Target, a CMP/dCMP-type deaminase domain-containing protein: MTDKQDLYFLGMAQYCSTASKDPSTKTGAVIVAPNGSVVGTGYNGFPQGMSDADENWNNREEKYSRVVHCEVNALIFAARAIPEGSTLYTYPFMSCDRCIVQMLQAGIKRFVAPTATKEQNERWGAAFARTREYILECGGELVEYYNH

Starting design, a 94-residue minibinder: GEELFSIETEIEAKNKKDIFKELLEKVEKLVEEYEKKGALTKKEVEELFSELRKILRGKNVHITIDEEGDMTILSRNKKGEYLEYTINVKLVKQ

This is the structural model for those sequences.
């Protein structure tokens, strides 16, 4: 993937995130095969058929027990084996450590995300550090793009 | 206003082996080419980072960029051998 292609698909992940109903953090994900085809997309949200009542989104405990992360949704909705050499794009930041292990298990080895903001690093920096480490341990690569 | 930037590099490597030598040589050569230009525009810094991503693609390295815009290239193997190369980007006061 070229820088132009990576930025294009990051833009797609950003657009996917706009569909999220999360009032605080909207995230999007796109999985792209080496030939440039989109394999799957997702945004963070509750499972299909689950109530989107505001109190479930605005209560931290209820939200965290229900929400499916954007990259997990992208993997699920791909509904096929992930092609060798696929790239996962996430917006507005990289996968957390719990999600990245699932992406690695699915065979994804290339990851692209925007640089996290200072606020995001204050909230999730430890998880991001583990994500970087786990990707390296599995022989993958992470590419960050600065646009802040 | 036209913002200009200088770059400063830092390298940390444990047990430098032949597997890091070739990668490091390519990275250092490219960075040196941009350092010779003197103060860099934002576009020139972006071009350097884009060229670095091209030569590092598929090399199983991390290319991380912190909130200040500094790039770190990290490669580590299972034996604990590593290369960490940081490119610090600093605004030149105009």
């Amino acid at each position: 993937m070229t820088d132009k292609q990576d930025l294009y698909f990051l833009g797609m992940a950003q657009y996917c995130s706009t569909a999220s109903k999360d009032p605080s953090t909207k995230t999007g994900a796109v999985i792209v095969a080496p030939n440039g085809s989109v394999v799957g997309t997702g945004y963070n949200g509750f499972p299909q058929g689950m109530s989107d009542a505001d109190e479930n989104w605005n209560n931290r405990e209820e939200k965290y027990s229900r929400v499916v992360h954007c990259e997990v949704n992208a993997l699920i909705f791909a509904a096929r084996a992930i092609p060798e050499g696929s790239t996962l794009y996430t917006y507005p930041f990289m996968s957390c450590d719990r999600c990245i292990v699932q992406m690695l298990q699915a065979g994804i080895k290339r990851f692209v995300a925007p640089t996290a903001t200072k606020e995001q690093n204050e909230r999730w920096g430890a998880a991001f550090a583990r994500t970087r480490e786990y990707i390296l341990e599995c022989g993958g690569e992470l590419v960050e793009y600065y646009n802040h | 206003g036209e913002e200009l930037f200088s770059i400063e590099t830092e390298i940390e490597a444990k047990n430098k082996k032949d597997i890091f030598k070739e990668l490091l040589e390519k990275v250092e050569k490219l960075v040196e080419e941009y350092e010779k230009k003197g103060a860099l525009t934002k576009k020139e810094v972006e071009e350097l980072f884009s060229e670095l991503r091209k030569i590092l693609r598929g090399k199983n390295v991390h290319i991380t960029i912190d909130e200040e815009g500094d790039m770190t290239i990290l490669s580590r193997n299972k034996k604990g051998e590593y290369l960490e190369y940081t490119i610090n980007v600093k605004l030149v006061k105009q």

The binder's second strand runs along target residues L142 to Y146. Its second helix and the following loop meet target M1 and D3, while its third strand faces the target helix bearing E133 and L136.

Nothing here is measured: structures and effects on binding are all computed. Each candidate carries binder mutations made in the template, the best design so far.

Candidate 1 changes R to G at position 53 and D to I at position 66. Helical R53 forms a salt bridge with target D3 and contacts V143, E144 and Y145; D66 grazes target T115 and Y146. Is predicted binding better or worse?

Result: Worse, with no reliable placement on the target. Glycine gives up the charge pair and may loosen the helix, though I66 could also contribute.

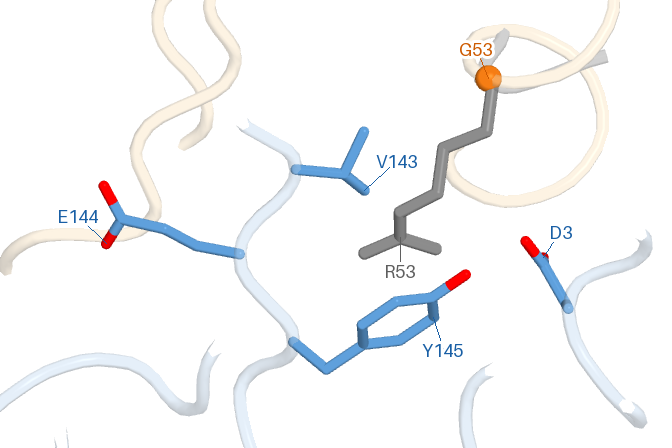
R to G at position 53, overlaid on the template's pose near target D3 and V143 to Y145, with the old side chain gray, the new orange and target residues blue. The close-ups each come from a single predicted structure, whose polar contacts are dashed; the text follows the consensus of the predictions, so the two can differ.

Candidate 2 changes K to Y at position 59, a loop site that only brushes target E141. Should we expect binding to stay intact or change?

Result: Change, for the worse, and the predicted pose is uncertain. So faint an original contact does little to explain this.

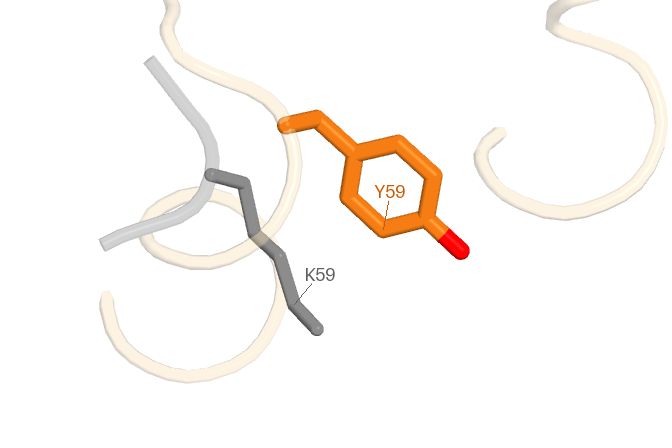
K to Y at position 59, with no target residue near enough to draw.

Candidate 3 changes R to E at position 53, D to E at 66 and R to Y at 76. The arginines pair with target D3 and E133 respectively; D66 is peripheral. Is this a stronger predicted binder?

Result: No, weaker, without a dependable pose. Both charge pairs are forfeited, and E53 would plausibly repel target D3.

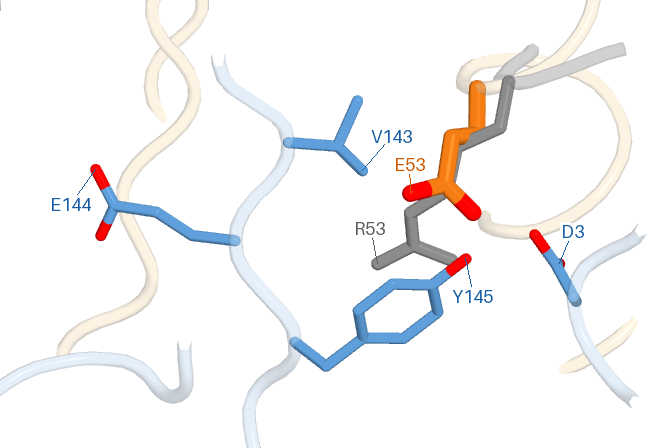
R to E at position 53, overlaid on the template's pose near target D3 and Y145.

Candidate 4 changes N to Q at position 60, E to L at 67 and G to E at 69. N60 rests on target G139, E67 contacts target K118 and Y146, and G69 skims Y146. Claim: predicted binding is about equal to the template's. True or false?

Result: False; it is worse, and no clear pose emerges. Removing an acid beside target K118 may matter, but the mutations' effects are entangled.

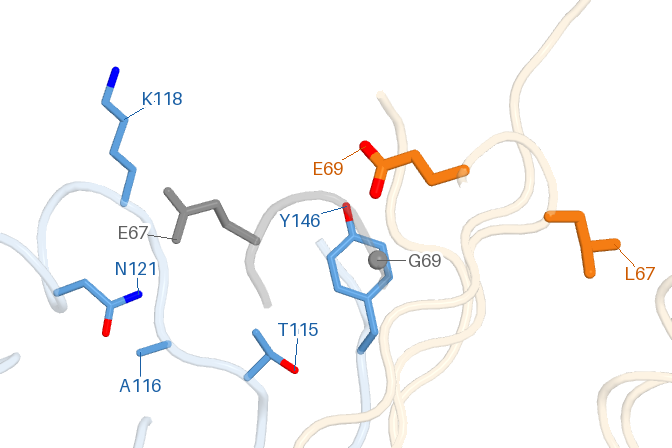
E to L at position 67 and G to E at 69, overlaid on the template's pose near target K118 and Y146.

Candidate 5 changes T to D at position 64 and L to V at 74. These strand residues lie against target E144 and L136 respectively. Would modelled binding improve or decline?

Result: Decline, with the docking left uncertain. Aspartate would face another acid, and the shorter valine may fall short of target L136.

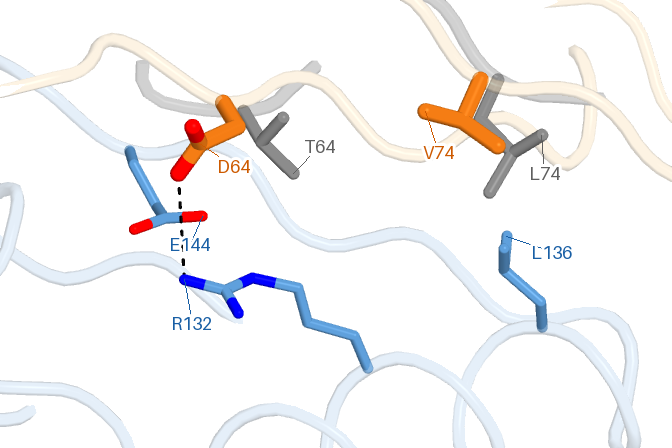
T to D at position 64 and L to V at 74, with target L136 and E144.

Candidate 6 changes R to A at position 57, K to M at 59 and R to W at 76. R57 contacts target M1 and D3 near the like-charged R110, K59 grazes target E141, and R76 pairs with target E133. Should we expect binding to shift?

Result: Yes, for the worse, and no trustworthy pose is found. Shedding these positive charges near target acids could be responsible.

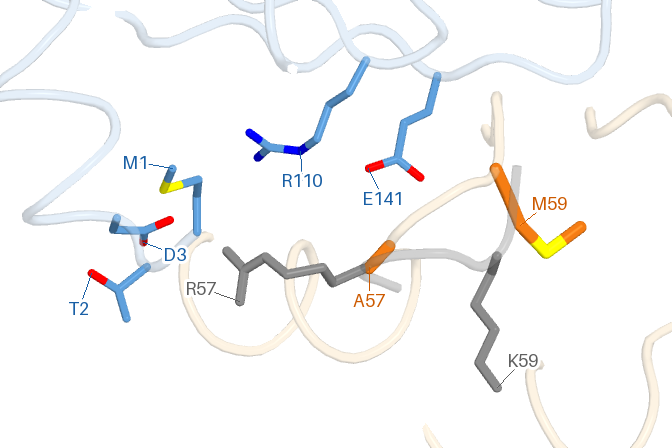
R to A at position 57 and K to M at 59, overlaid on the template's pose near target M1, D3 and E141.

Candidate 7 changes N to L at position 60, I to V at 65 and E to L at 67. N60 touches target G139, I65 target T115 and Y146, and E67 target K118 and Y146. Is it predicted to outperform the template?

Result: No, it is weaker, with an unresolved pose. The leucines may suit these polar loop sites poorly, though no single mutation can be blamed.

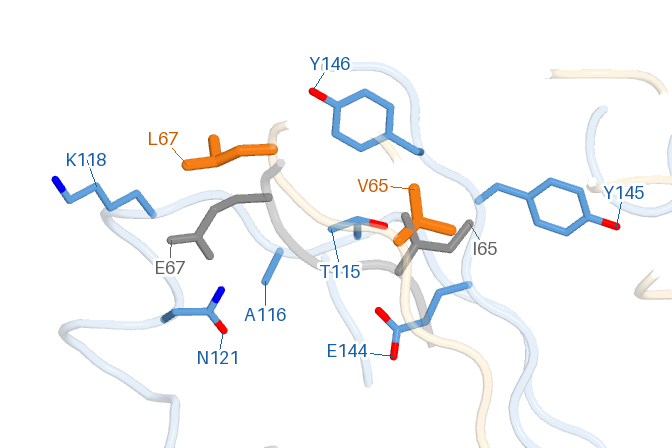
I to V at position 65 and E to L at 67, overlaid on the template's pose near target T115, K118 and Y146.

Candidate 8 changes L to K at position 56 and K to R at 78. L56 has no lasting target contact, and K78 just reaches target E137. Claim: modelled binding stays about the same. True or false?

Result: False; it worsens, and the placement is unreliable. The interface contacts offer no explanation.

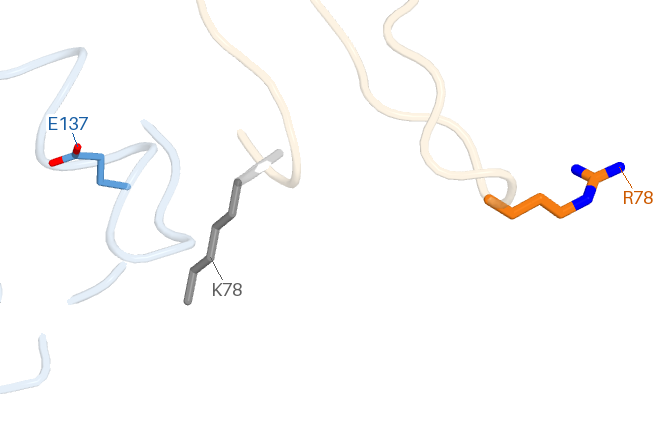
K to R at position 78, overlaid on the template's pose near target E137.

Candidate 9 changes only E to L at position 67, which lies against target K118 and hydrogen-bonds through its backbone to Y146. Better or worse predicted binding?

Result: Worse, with no settled pose. An acid probably suits this lysine-flanked loop better than leucine does, and this mutation could account for candidates 4 and 7.

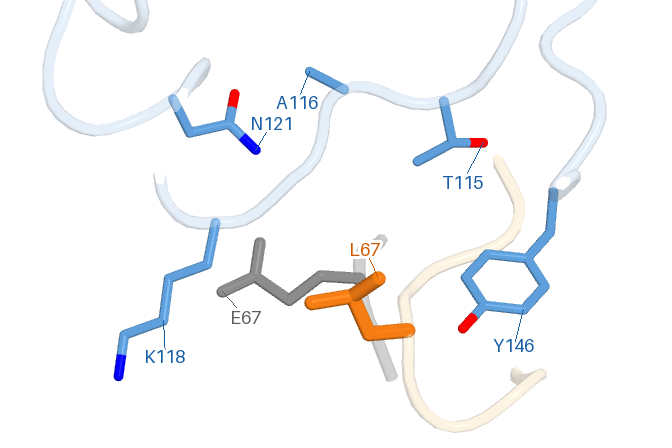
E to L at position 67, with target K118 and Y146.

Candidate 10 changes only L to K at position 56, a helix residue making no steady target contact. Should we expect binding to be preserved or altered?

Result: Altered, for the worse, and the pose is doubtful. Contacts do not explain it; perhaps leucine supports the binder's own fold. This mutation could account for candidate 8.

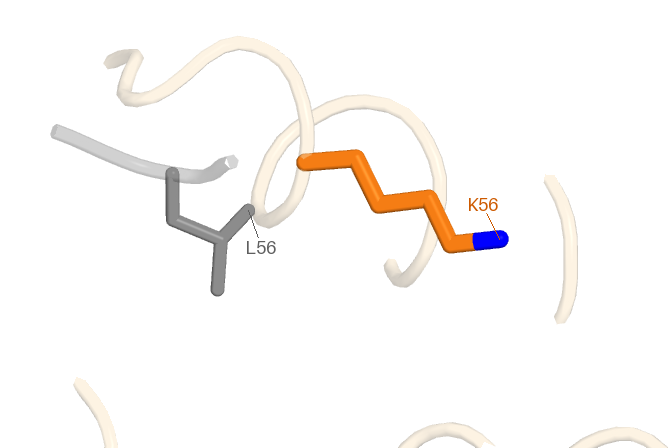
L to K at position 56, with no target residue near enough to draw.

Candidate 11 changes K to H at position 59, I to V at 65 and S to T at 75. K59 brushes target E141, I65 contacts target T115 and Y146, and S75 has no steady partner. Is it a stronger predicted binder?

Result: Yes, far stronger, and it becomes the template. The mutated sites' contacts hardly change. However, binder N60 gains hydrogen bonds to the backbone of target L136 and G140, while R53 loses its bond to target E144 and H62 some contact with the target helix. The loop may seat better, but no one mutation can take credit.

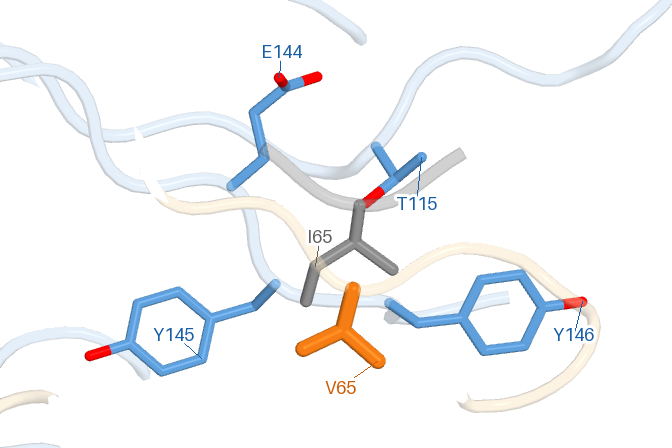
I to V at position 65, with target T115 and E144 to Y146.

Candidate 12 changes R to N at position 53, L to K at 56 and T to N at 64. R53 holds target D3 and Y145, L56 now grazes target E141, and T64 hydrogen-bonds to target T115 and E144. Claim: predicted binding matches the new template's. True or false?

Result: False; it is far worse, without a credible pose. Losing the D3 salt bridge while adding K56, already unfavorable alone, is a likely cause.

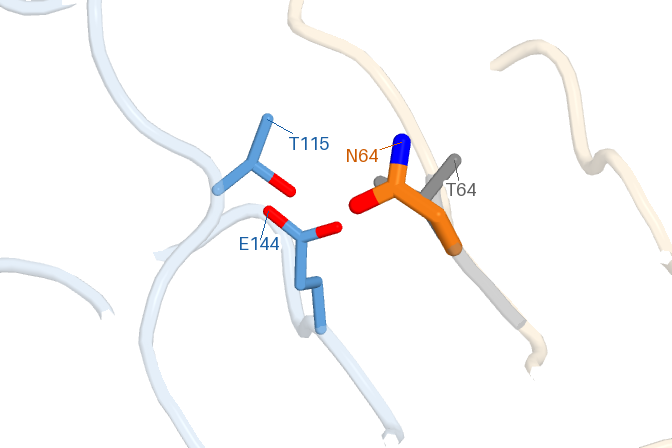
T to N at position 64, overlaid on the template's pose near target T115 and E144.

Candidate 13 changes H to K at position 59, I to V at 63 and R to M at 76. H59 skims target G140 and E141, I63 pairs backbones with target L142 and E144, and R76 now just grazes target L136. Would computed binding rise or fall?

Result: Fall. V63 keeps the pairing, K59's backbone bonds to target E141, and M76 meets target L136. Yet binder N60, H62 and T64 each lose contact, suggesting a subtly poorer fit.

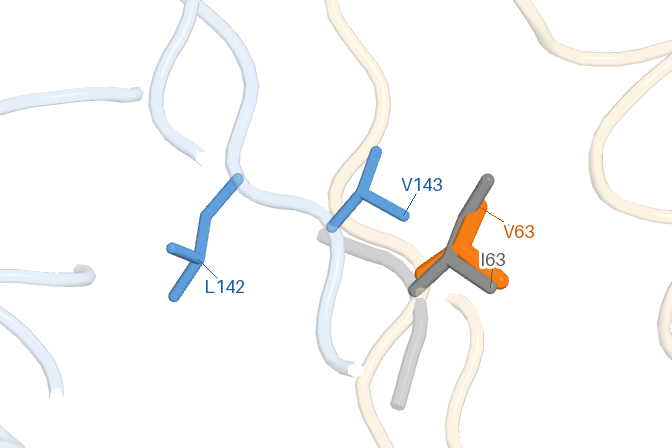
I to V at position 63, with target L142 and V143.

Candidate 14 changes R to K at position 57, N to G at 60 and H to A at 62. R57 rests on target M1, and N60 bonds to target L136 and G140. H62 contacts target R132, L136, L142 and E144. Should we expect binding to hold or change?

Result: Hold, roughly, so the template stays. G60 loses the hydrogen bonds, but A62 still meets target L136 and L142, and K57 bonds to target M1 without the like-charge contact with R110. Gains and losses may cancel.

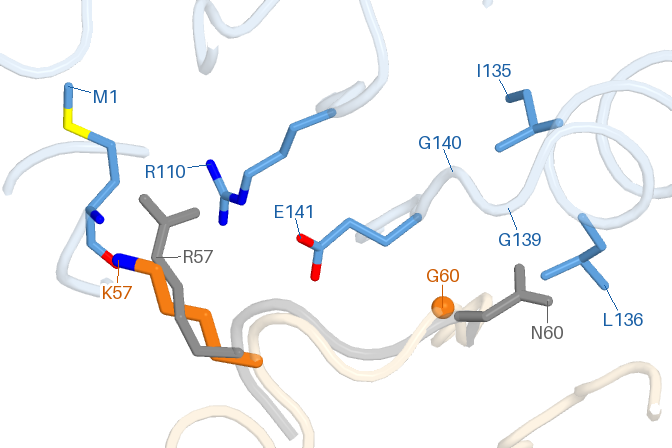
R to K at position 57 and N to G at 60, with target M1, R110, L136 and G140.

Candidate 15 changes R to L at position 57 and I to L at 63. R57 lies on target M1, and I63 pairs with the target strand. Is modelled binding stronger?

Result: No, far weaker, with no convincing pose. Leucine favors strands less than isoleucine does, which might disturb the pairing, but L57 could contribute too.

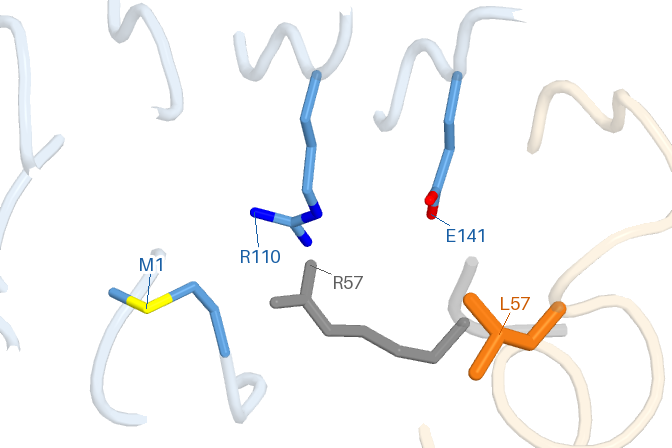
R to L at position 57, with target M1, R110 and E141.

Candidate 16 changes H to I at position 62, which sits against target R132, L136 and L142 and hydrogen-bonds to E144. Claim: predicted binding is about unchanged. True or false?

Result: False; it improves, and this becomes the template. I62 keeps the packing without the hydrogen bond, while binder T64 and V65 lose some contact. A nonpolar, strand-favoring side chain probably suits the target's leucines better.

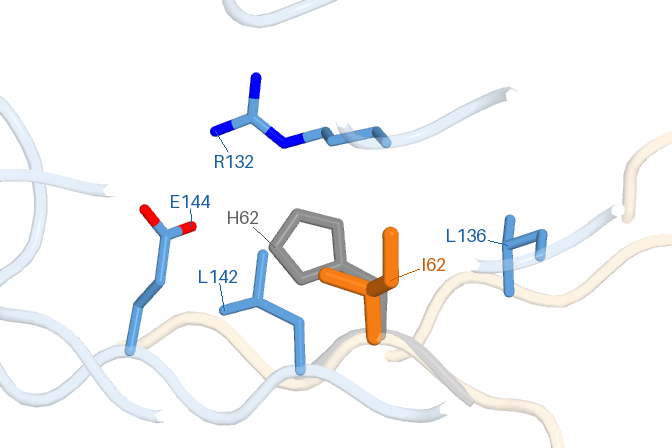
H to I at position 62, with target R132, L136, L142 and E144.

Candidate 17 changes R to F at position 57, which bonds to and rests on target M1, near R110. Is predicted binding better or worse?

Result: Neither; it is similar, and the template stays. F57 lies against target M1 and R110, and binder E67 gains a salt bridge with target K118. Relief from repulsion may offset the lost hydrogen bond.

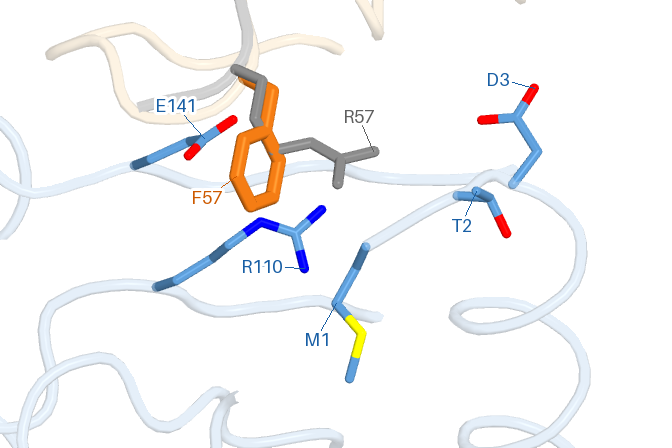
R to F at position 57, with target M1 and R110.

Candidate 18 changes I to F at position 19 and I to T at 63. Loop residue I19 has no steady target contact; I63 pairs backbones with target L142 and E144. Should we expect binding to stay intact or change?

Result: Change, for the better, making this the template. T63 preserves the pairing, F19 remains off the interface, and binder R76 regains its salt bridge with target E133. The mutated sites' contacts do not explain the gain, and neither mutation is tested alone.

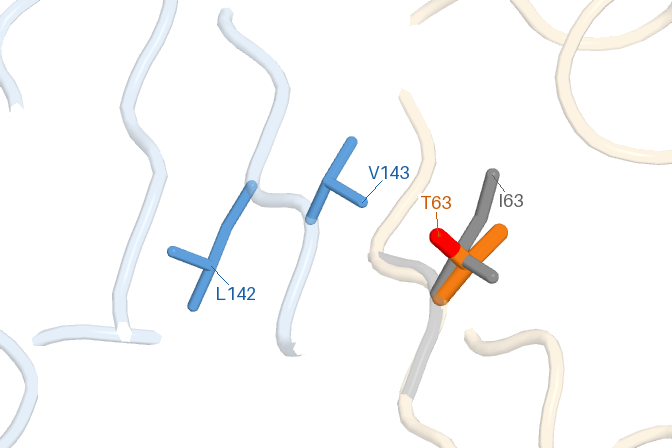
I to T at position 63, with target L142 and V143.

Candidate 18 is the best overall, with a confidently modelled interface and far better predicted binding than the start. It carries F19, H59, I62, T63, V65 and T75.

Final sequence: GEELFSIETEIEAKNKKDFFKELLEKVEKLVEEYEKKGALTKKEVEELFSELRKILRGHNVITTVDEEGDMTILTRNKKGEYLEYTINVKLVKQ

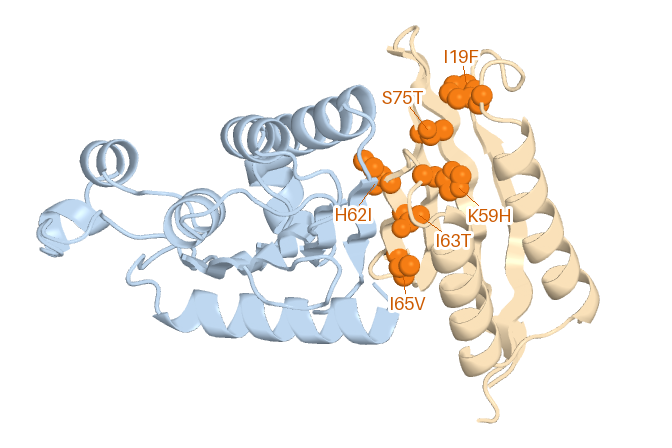
The final complex, with the target pale blue, the binder pale orange and side chains that differ from the start as orange spheres.

For this target, the predictions favor a binder strand at positions 61 to 65 that pairs backbones with target L142 and E144. The best design lines it with beta-branched residues, and the clearest single gain is nonpolar I62 against target L136 and L142. Around that strand, the predictions favor arginine at binder 53 for target D3, with support, from combined mutations only, for that choice and for T64 at target E144, L74 at target L136 and R76 at target E133. Binder N60 supplies hydrogen bonds to the target backbone, though they appear dispensable in one combination, and position 57 tolerates phenylalanine.

The predictions argue against lysine at binder 56, tyrosine at 59 and leucine at 67, each unfavorable alone, and more tentatively against acids facing target D3 or E144.